Shaping a minibinder against an archaeal DUF3795 protein

The target is a DUF3795 domain-containing protein from a Candidatus Lokiarchaeota archaeon, and the sequence used here may be just one domain of it.

Target sequence: MDLNQYKGLDLVTYCGLWCGACPSFHRGRCKGCRTTENKNPKKKKCGYGIRKCCKDRGIEYCGQCDAYPCSKINRLITSQKGRKEYDYRHNIPQNFQMIKKEGFEKWLQYQQEKWKCGQCGGHGVFYNLICWECKNPVEL

The starting design is a helical minibinder of 71 residues: PDALRRAREALRRILRRLDRQGDLPYQALQIRRRIREFLRRARHLRRGAPSYERYVRRGRRLARIGAIFVR

Co-folded model of the target and the binder:
């Protein structure tokens, strides 16, 4: 999938993840948090109440909230403790810290380069830590 | 000339810059460690070695990521 059509916050979730590394996004099951195009708006990512909370507060993501970190985001951050395939969730605090220290645009650049497959230039994804296109392991 | 040598030189410049910067985010600290490891592993590789192209790709990737944090 060509991700160049997406700009700014398009592929950035309210909880501080990048959809370009999401297998559900590449599979086409999820169109991201910020679109109205999802066939299933009650997807599991919305089960934490974070999208609604951010929209109600008029903020772009949890890292902009004065109450961050709150119980809602902490439920996600600490979910599935000890399972490496879920480290993308456990690393959300480092995402927001980087955005604070370096700015959103540098963080987005970092996500794009971090998840780029070194073998074929394709898209590395969470859970299996493989390239979606060539299936080789992704080095993080 | 030698693509791996150019990548190593770029990484040394980035490493010097990162070592002089304070208050690096966690991600920059991780990239700095990986650059040091890469430079150690690649120090004796030459053109023609079986892993040469893999190291060129890895070195270029680390340089692109590391440059994000250089100020």
């Amino acid at each position: 999938m060509d991700l160049n059509q997406y700009k700014g916050l398009d592929l950035v979730t309210y909880c501080g993840l990048w959809c370009g590394a999401c297998p559900s996004f590449h599979r086409g099951r999820c169109k991201g948090c910020r679109t109205t195009e999802n066939k299933n708006p009650k997807k599991k990512k919305c089960g934490y109440g974070i999208r609604k909370c951010c929209k109600d507060r008029g903020i772009e993501y949890c890292g902009q909230c004065d109450a961050y970190p709150c119980s809602k985001i902490n439920r996600l951050i600490t979910s599935q403790k000890g399972r490496k395939e879920y480290d993308y969730r456990h690393n959300i605090p480092q995402n927001f810290q980087m955005i604070k220290k370096e700015g959103f645009e540098k963080w987005l650049q970092y996500q794009q380069e971090k998840w780029k497959c070194g073998q074929c230039g394709g898209h590395g994804v969470f859970y299996n830590l493989i390239c979606w296109e060539c299936k080789n392991p992704v080095e993080l | 000339p030698d693509a791996l040598r150019r990548a190593r030189e770029a990484l040394r410049r980035i490493l010097r810059r990162l070592d002089r910067q304070g208050d690096l985010p966690y991600q920059a600290l991780q990239i700095r460690r990986r650059i040091r490891e890469f430079l150690r592993r690649a120090r004796h590789l030459r053109r023609g070695a079986p892993s040469y192209e893999r190291y060129v790709r890895r070195g270029r990737r680390l340089a692109r990521i590391g440059a994000i944090f250089v100020r």

The site on the target has a helical part, running from Q94 to K114, where M98 and Y110 sit among polar and charged side chains. Its other part consists of loop residues: K116, G118, Q119, and E139 and L140 at the end of the chain. The binder faces it with its second and third helices and the loop leading into the second.

All the structures and binding changes here come from a computational model, and none is measured. Each round mutates the working design, the best one so far. Mutations are always in the binder.

Round 1. D23Y is worth a look, because it is predicted to impair binding. D23, in the loop before the second helix, forms a salt bridge with the target's K101. Tyrosine only grazes K101 and E102, and the binder's Q27 also loses its packing against the target's Q94. The ring seems to offer little in exchange for the charge pair, and D23 stays.

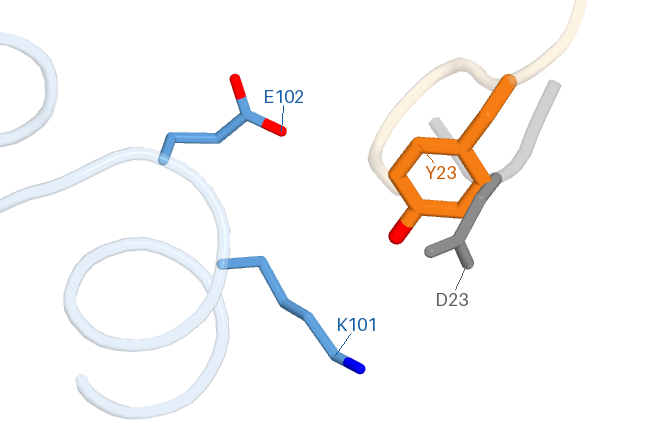
D23Y beside the target's K101 and E102, with the old side chain in gray, the new one in orange and target residues in blue. In every panel, a dashed line is a polar contact in that particular model; a bond that most other predictions lack is treated as absent in the text.

Round 2. With L29K, the predicted affinity for the target falls. Neither leucine nor lysine at this spot in the second helix keeps up any contact with the target, so the interface doesn't explain the loss. Leucine may help support the binder's own fold. It is kept.

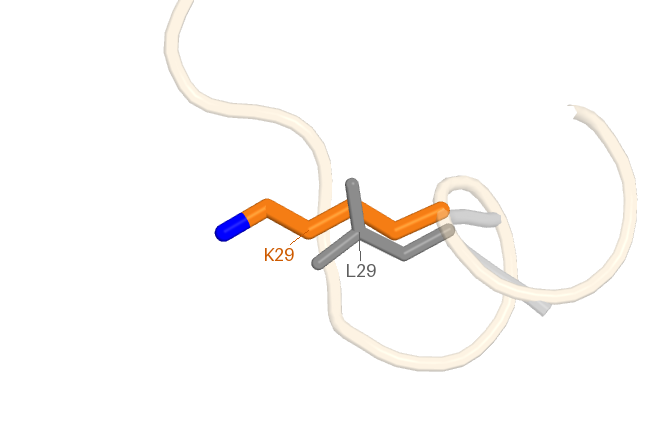
L29K, with no target residue close enough to be drawn.

Round 3. Against the working design, F69R is predicted to make a far poorer binder. F69, in the third helix, rests against the target's M98 and Y110, and with arginine the model can no longer place the binder reliably. Methionine and tyrosine offer a greasy surface that suits an aromatic ring, and burying a charge there is probably costly. F69 stays.

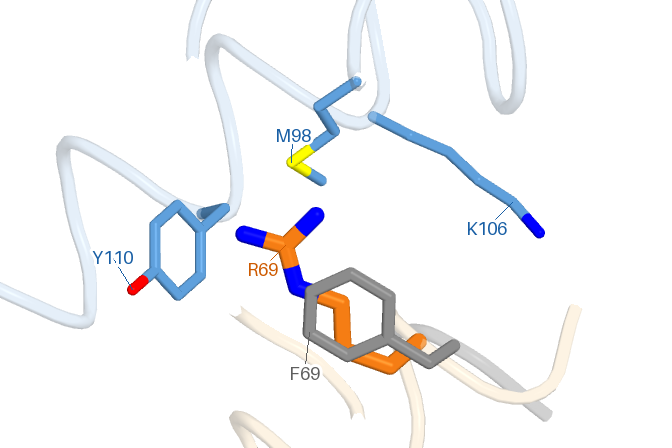
F69R laid onto the earlier design's pose, with the target's M98, K106 and Y110.

Round 4. Carrying R57F+R58Y+R61N, the modelled complex appears far less stable. These third-helix arginines hold the target's loops: R57 hydrogen bonds to Q119 and the backbone of G118, R58 forms a salt bridge with E139, and R61 hydrogen bonds to the backbone of K114 and E139. Without them, no trustworthy binding position emerges. Losing so much positive charge and hydrogen bonding is a likely cause, though the blame can't be divided. The arginines remain.

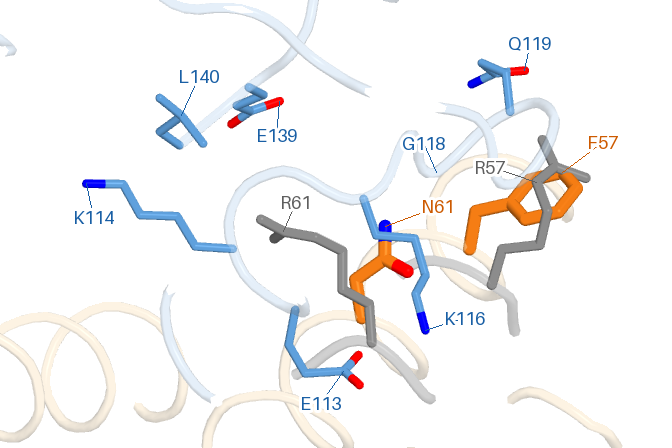
R61N and R57F near the target's E113, K114, K116, G118, Q119, E139 and L140.

Round 5. Versus the working design, R61W+R71E is predicted to bind far worse. Tryptophan lies against the target's K114 and hydrogen bonds to the backbone of E113 and K116, replacing arginine's bonds to K114 and E139. Position 71, at the binder's tip, goes from no lasting contact to brushing the target's K106. The binder's R58 and I65 even gain contacts, with E139 and K114 respectively. Perhaps none of this replaces R61's bridge across the site, but either mutation could contribute, and both are dropped.

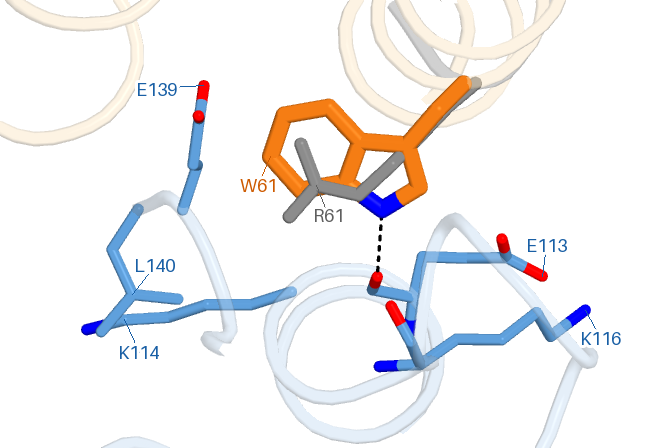
R61W among the target's E113, K114, K116, E139 and L140.

Round 6. R64Y is of interest because the model expects it to weaken binding. R64, in the third helix, lies against the target's E113 and forms a salt bridge with it, while sitting close to the like charge of K116. Tyrosine keeps the packing and removes both charge interactions. Although the binder's P25 and R61 pick up contacts, the salt bridge seems to be worth more than these gains and the relief from repulsion. R64 stays.

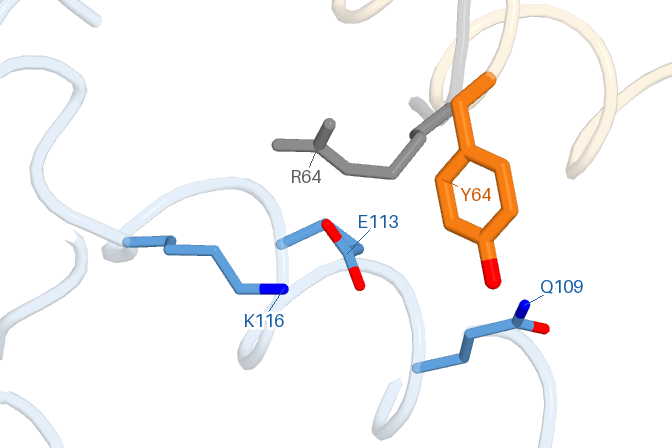
R64Y with the target's Q109, E113 and K116.

Round 7. With R71Y, the computed affinity drops. The terminal arginine has no persistent partner on the target, and tyrosine only skims the target's E102. Those contacts say little about why this design does worse, and R71 is retained.

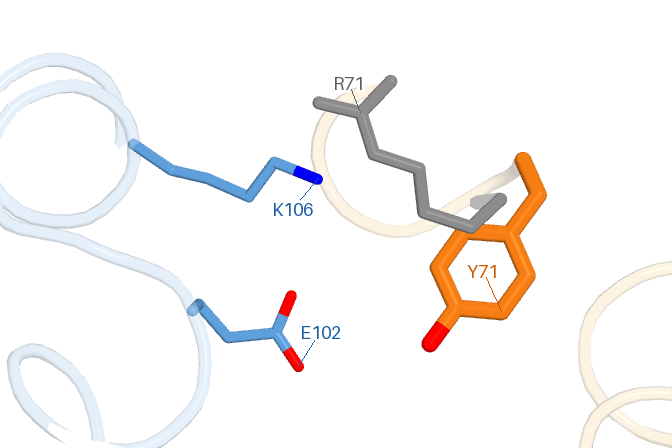
R71Y near the target's E102 and K106.

Round 8. L24Y+I65V+I68V is predicted to leave a far poorer binder than the working design. L24, in the loop, only just reaches the target's K101. The third-helix isoleucines do more: both press against Y110 and E113, and I68 also meets K106 and Q109. The variant's placement is uncertain. Valine is one carbon shorter and may leave gaps, although the bulky tyrosine could also be responsible. None is kept.

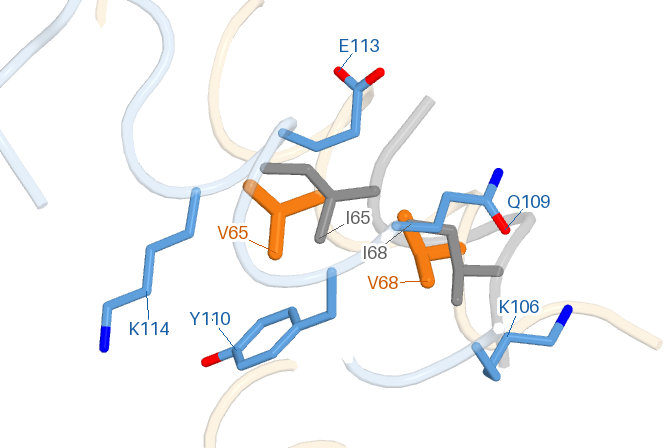
I68V and I65V facing the target's K106, Q109, Y110, E113 and K114.

Round 9. With Q27N+F69I, the predicted complex looks much less stable. Q27, early in the second helix, hydrogen bonds to the backbone of the target's Q94 and lies against Q94, M98 and Y110. F69 shares those last two partners. Once both side chains shrink, the model finds no convincing fit. The pair may leave this hydrophobic patch poorly covered, but their effects can't be separated, and both are discarded.

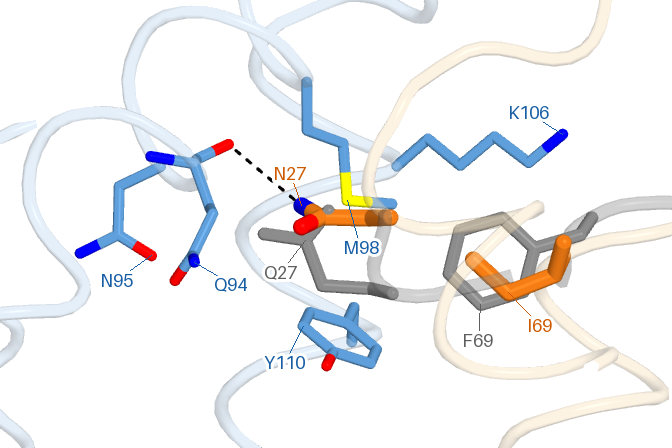
Q27N and F69I around the target's Q94, N95, M98, K106 and Y110.

Round 10. Versus the working design, E9D+P25V+Q27P is expected to bind better. Position 9, in the first helix, stays clear of the target. In the loop, P25 touched only the target's E102, whereas valine fits against M98, K101 and E102. P27 gives up glutamine's hydrogen bond and its packing with Q94 and M98, but keeps Y110. Proline is often comfortable in a helix's first turn, and valine's wider nonpolar contact may help, though no mutation is tested alone. All three enter the working design.

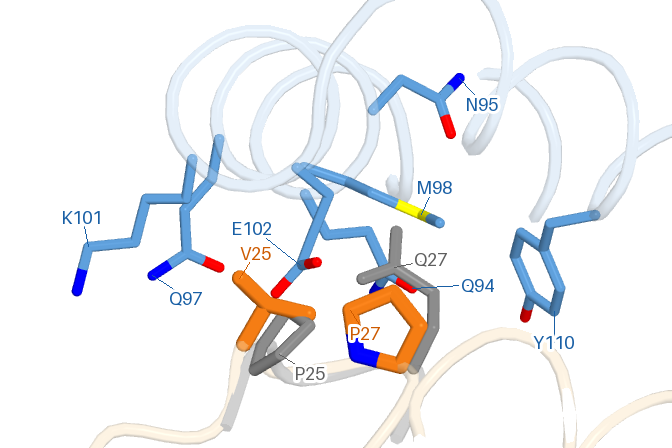
Q27P and P25V with the target's Q94, N95, Q97, M98, K101, E102 and Y110.

Round 11. V25Q+R61Y is worth a look, because it is predicted to impair binding severely. It puts a polar side chain where valine lay against the target's M98, K101 and E102, and an aromatic ring where arginine bonded to the backbone of K114 and E139. The model cannot settle on a binding position. Either change could plausibly undo the fit, so V25 and R61 both stay.

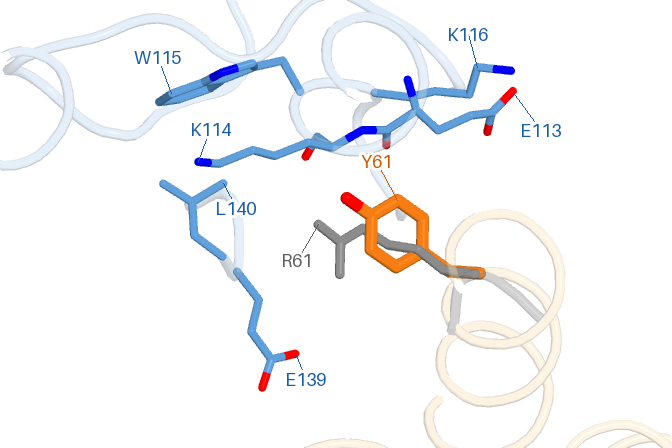
R61Y laid onto the earlier design's pose, with the target's E113, K114, W115, K116, E139 and L140.

Round 12. With Y26Q+L62H, the predicted affinity rises. At the start of the second helix, Q26 keeps tyrosine's packing against the target's Q94 and adds a hydrogen bond from its own backbone to Q97. Position 62, in the third helix, makes no regular target contact either way. Elsewhere, the binder's R54 gains a salt bridge with E139, R57 settles against Q119, and R61 against L140. The binder may be seating itself a little differently, through either mutation or both. The pair is carried forward.

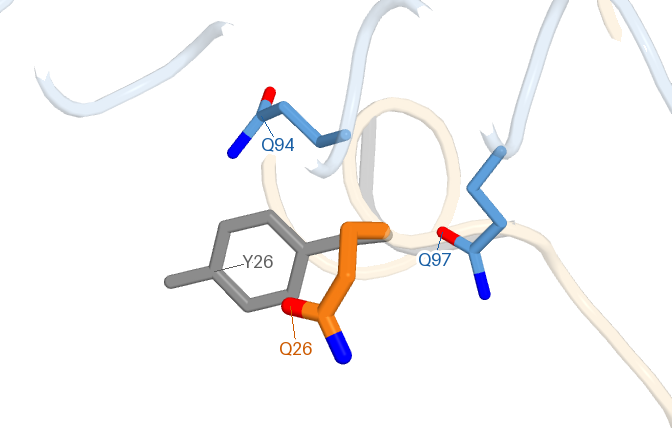
Y26Q beside the target's Q94 and Q97.

Round 13. R41A is predicted to leave binding about the same as in the working design. Neither side chain at this second-helix position engages the target. The salt bridge between the binder's R54 and the target's E139 disappears, which suggests that it contributes little. With nothing gained, R41 stays.

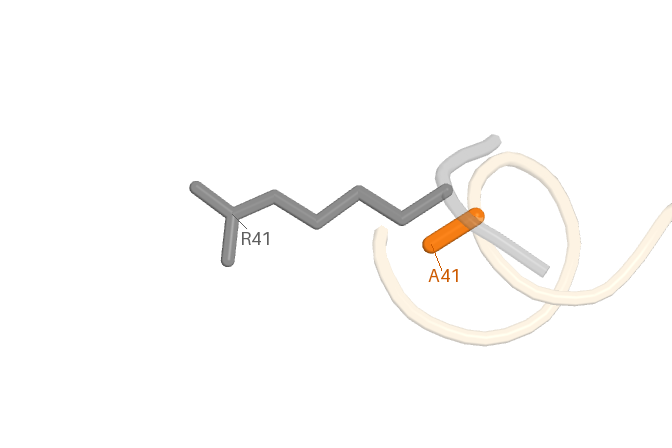
R41A, with no target residue near enough to show.

Round 14. Carrying D23P+R61L, the modelled complex appears far less stable. Proline removes the salt bridge to the target's K101. Leucine might preserve some packing against L140, but its side chain cannot hydrogen bond to the backbone of K114 and E139. The binder's position becomes unreliable, plausibly because polar anchors on both sides of the site go at once. Neither mutation is adopted.

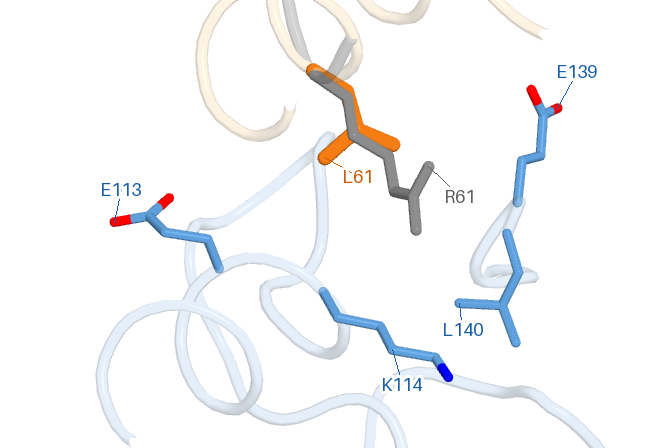
R61L laid onto the earlier design's pose, with the target's E113, K114, E139 and L140.

Round 15. Compared with the working design, Q26T+Q30H+I68S is expected to bind far worse. Q26 meets the target's Q94 and Q97, while Q30, a turn along the helix, lightly touches Q94 and Y110. I68 nestles among K106, Q109, Y110 and E113. No dependable arrangement is found for the variant. Small, polar serine seems a poor substitute for isoleucine's bulk, but the other mutations may share the blame. All are set aside.

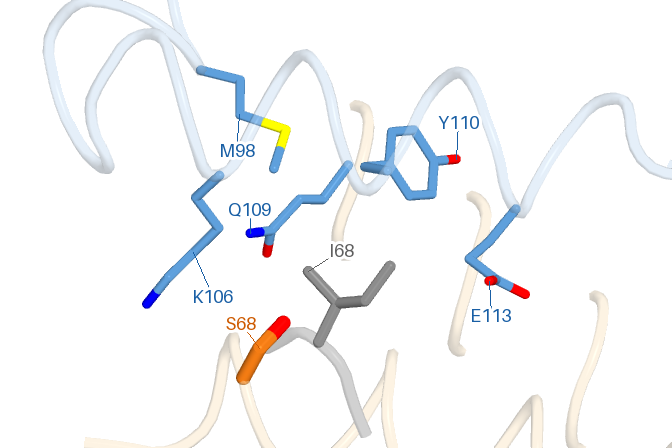
I68S facing the target's M98, K106, Q109, Y110 and E113.

Round 16. R61E merits attention because it is predicted to weaken binding sharply. Here position 61 changes alone, and that is enough to leave the model unsure where the binder sits. Arginine lies against the target's L140 and donates hydrogen bonds to the backbone of K114 and E139. Glutamate cannot donate these, and it brings negative charge near E139. Every replacement tried here lacks arginine's long, positive, multiple-donor side chain, which may be what this spot needs. R61 stays.

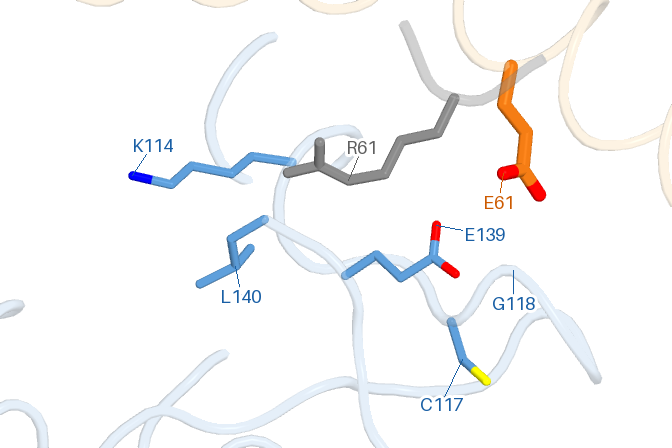
R61E with the target's K114, C117, G118, E139 and L140.

Round 17. With R34Q, the computed affinity goes up. By now R34, in the second helix, makes only glancing contact with the target's L140, whereas glutamine hydrogen bonds to that residue's backbone. The shorter side chain seems better matched to the distance. A salt bridge that the binder's R71 had come to make with the target's E102 is lost, apparently at an affordable cost. R34Q joins the working design.

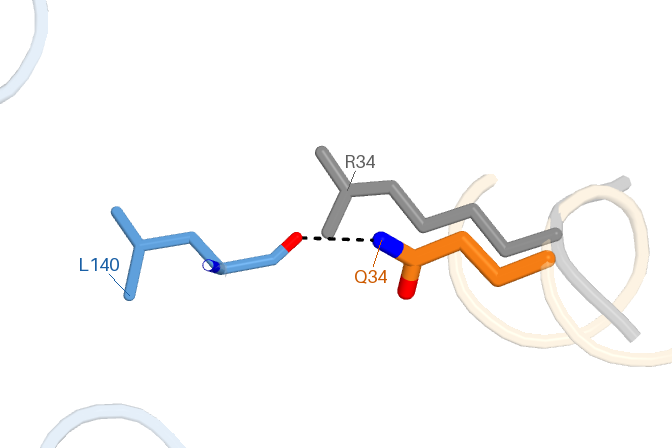
R34Q beside the target's L140.

The best design overall carries E9D+P25V+Y26Q+Q27P+R34Q+L62H. It is predicted to bind far better than the starting design, and the model is confident in its interface.

Final sequence: PDALRRARDALRRILRRLDRQGDLVQPALQIRRQIREFLRRARHLRRGAPSYERYVRRGRRHARIGAIFVR

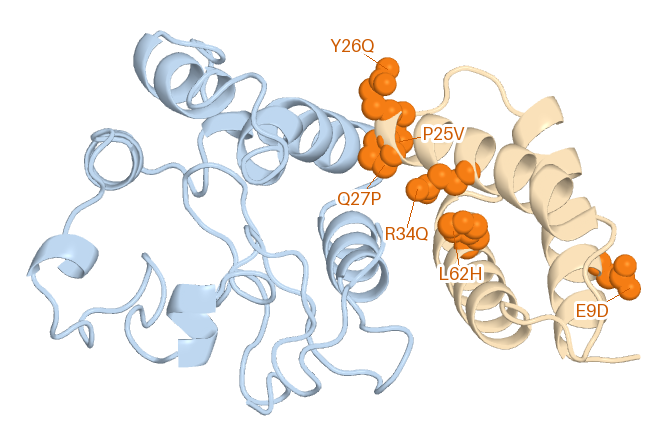
The whole final complex, with the target in pale blue, the binder in pale orange and side chains that differ from the start as orange spheres.

For this target, the predictions favor a nonpolar center flanked by charged and hydrogen-bonding contacts. In the center, the binder's F69 covers the target's M98 and Y110, while I65 and I68 fill the space along Y110 and E113. Compact V25 and P27 cover M98 from the neighboring loop and helix start, with Q26 beside the target's Q94 and Q97, though these three were only tested in combinations.

Around that center, the predictions favor an acid at binder position 23 for the target's K101, arginine at 64 for E113, and glutamine at 34 for the backbone of L140. Arginine at 61, reaching the backbone of K114 and E139, has the most consistent support, since every design without it fares far worse. R57 and R58 add to the hold on the target's loops, though neither was changed alone.

The modelled results argue against putting charge at 69, reversing it at 61, or trading the salt bridges at 23 and 64 for tyrosine. Shrinking the central hydrophobic side chains also looks risky, on the evidence of combined mutations. Even positions with no lasting target contact call for care, as L29K and R71Y both lower the predicted affinity.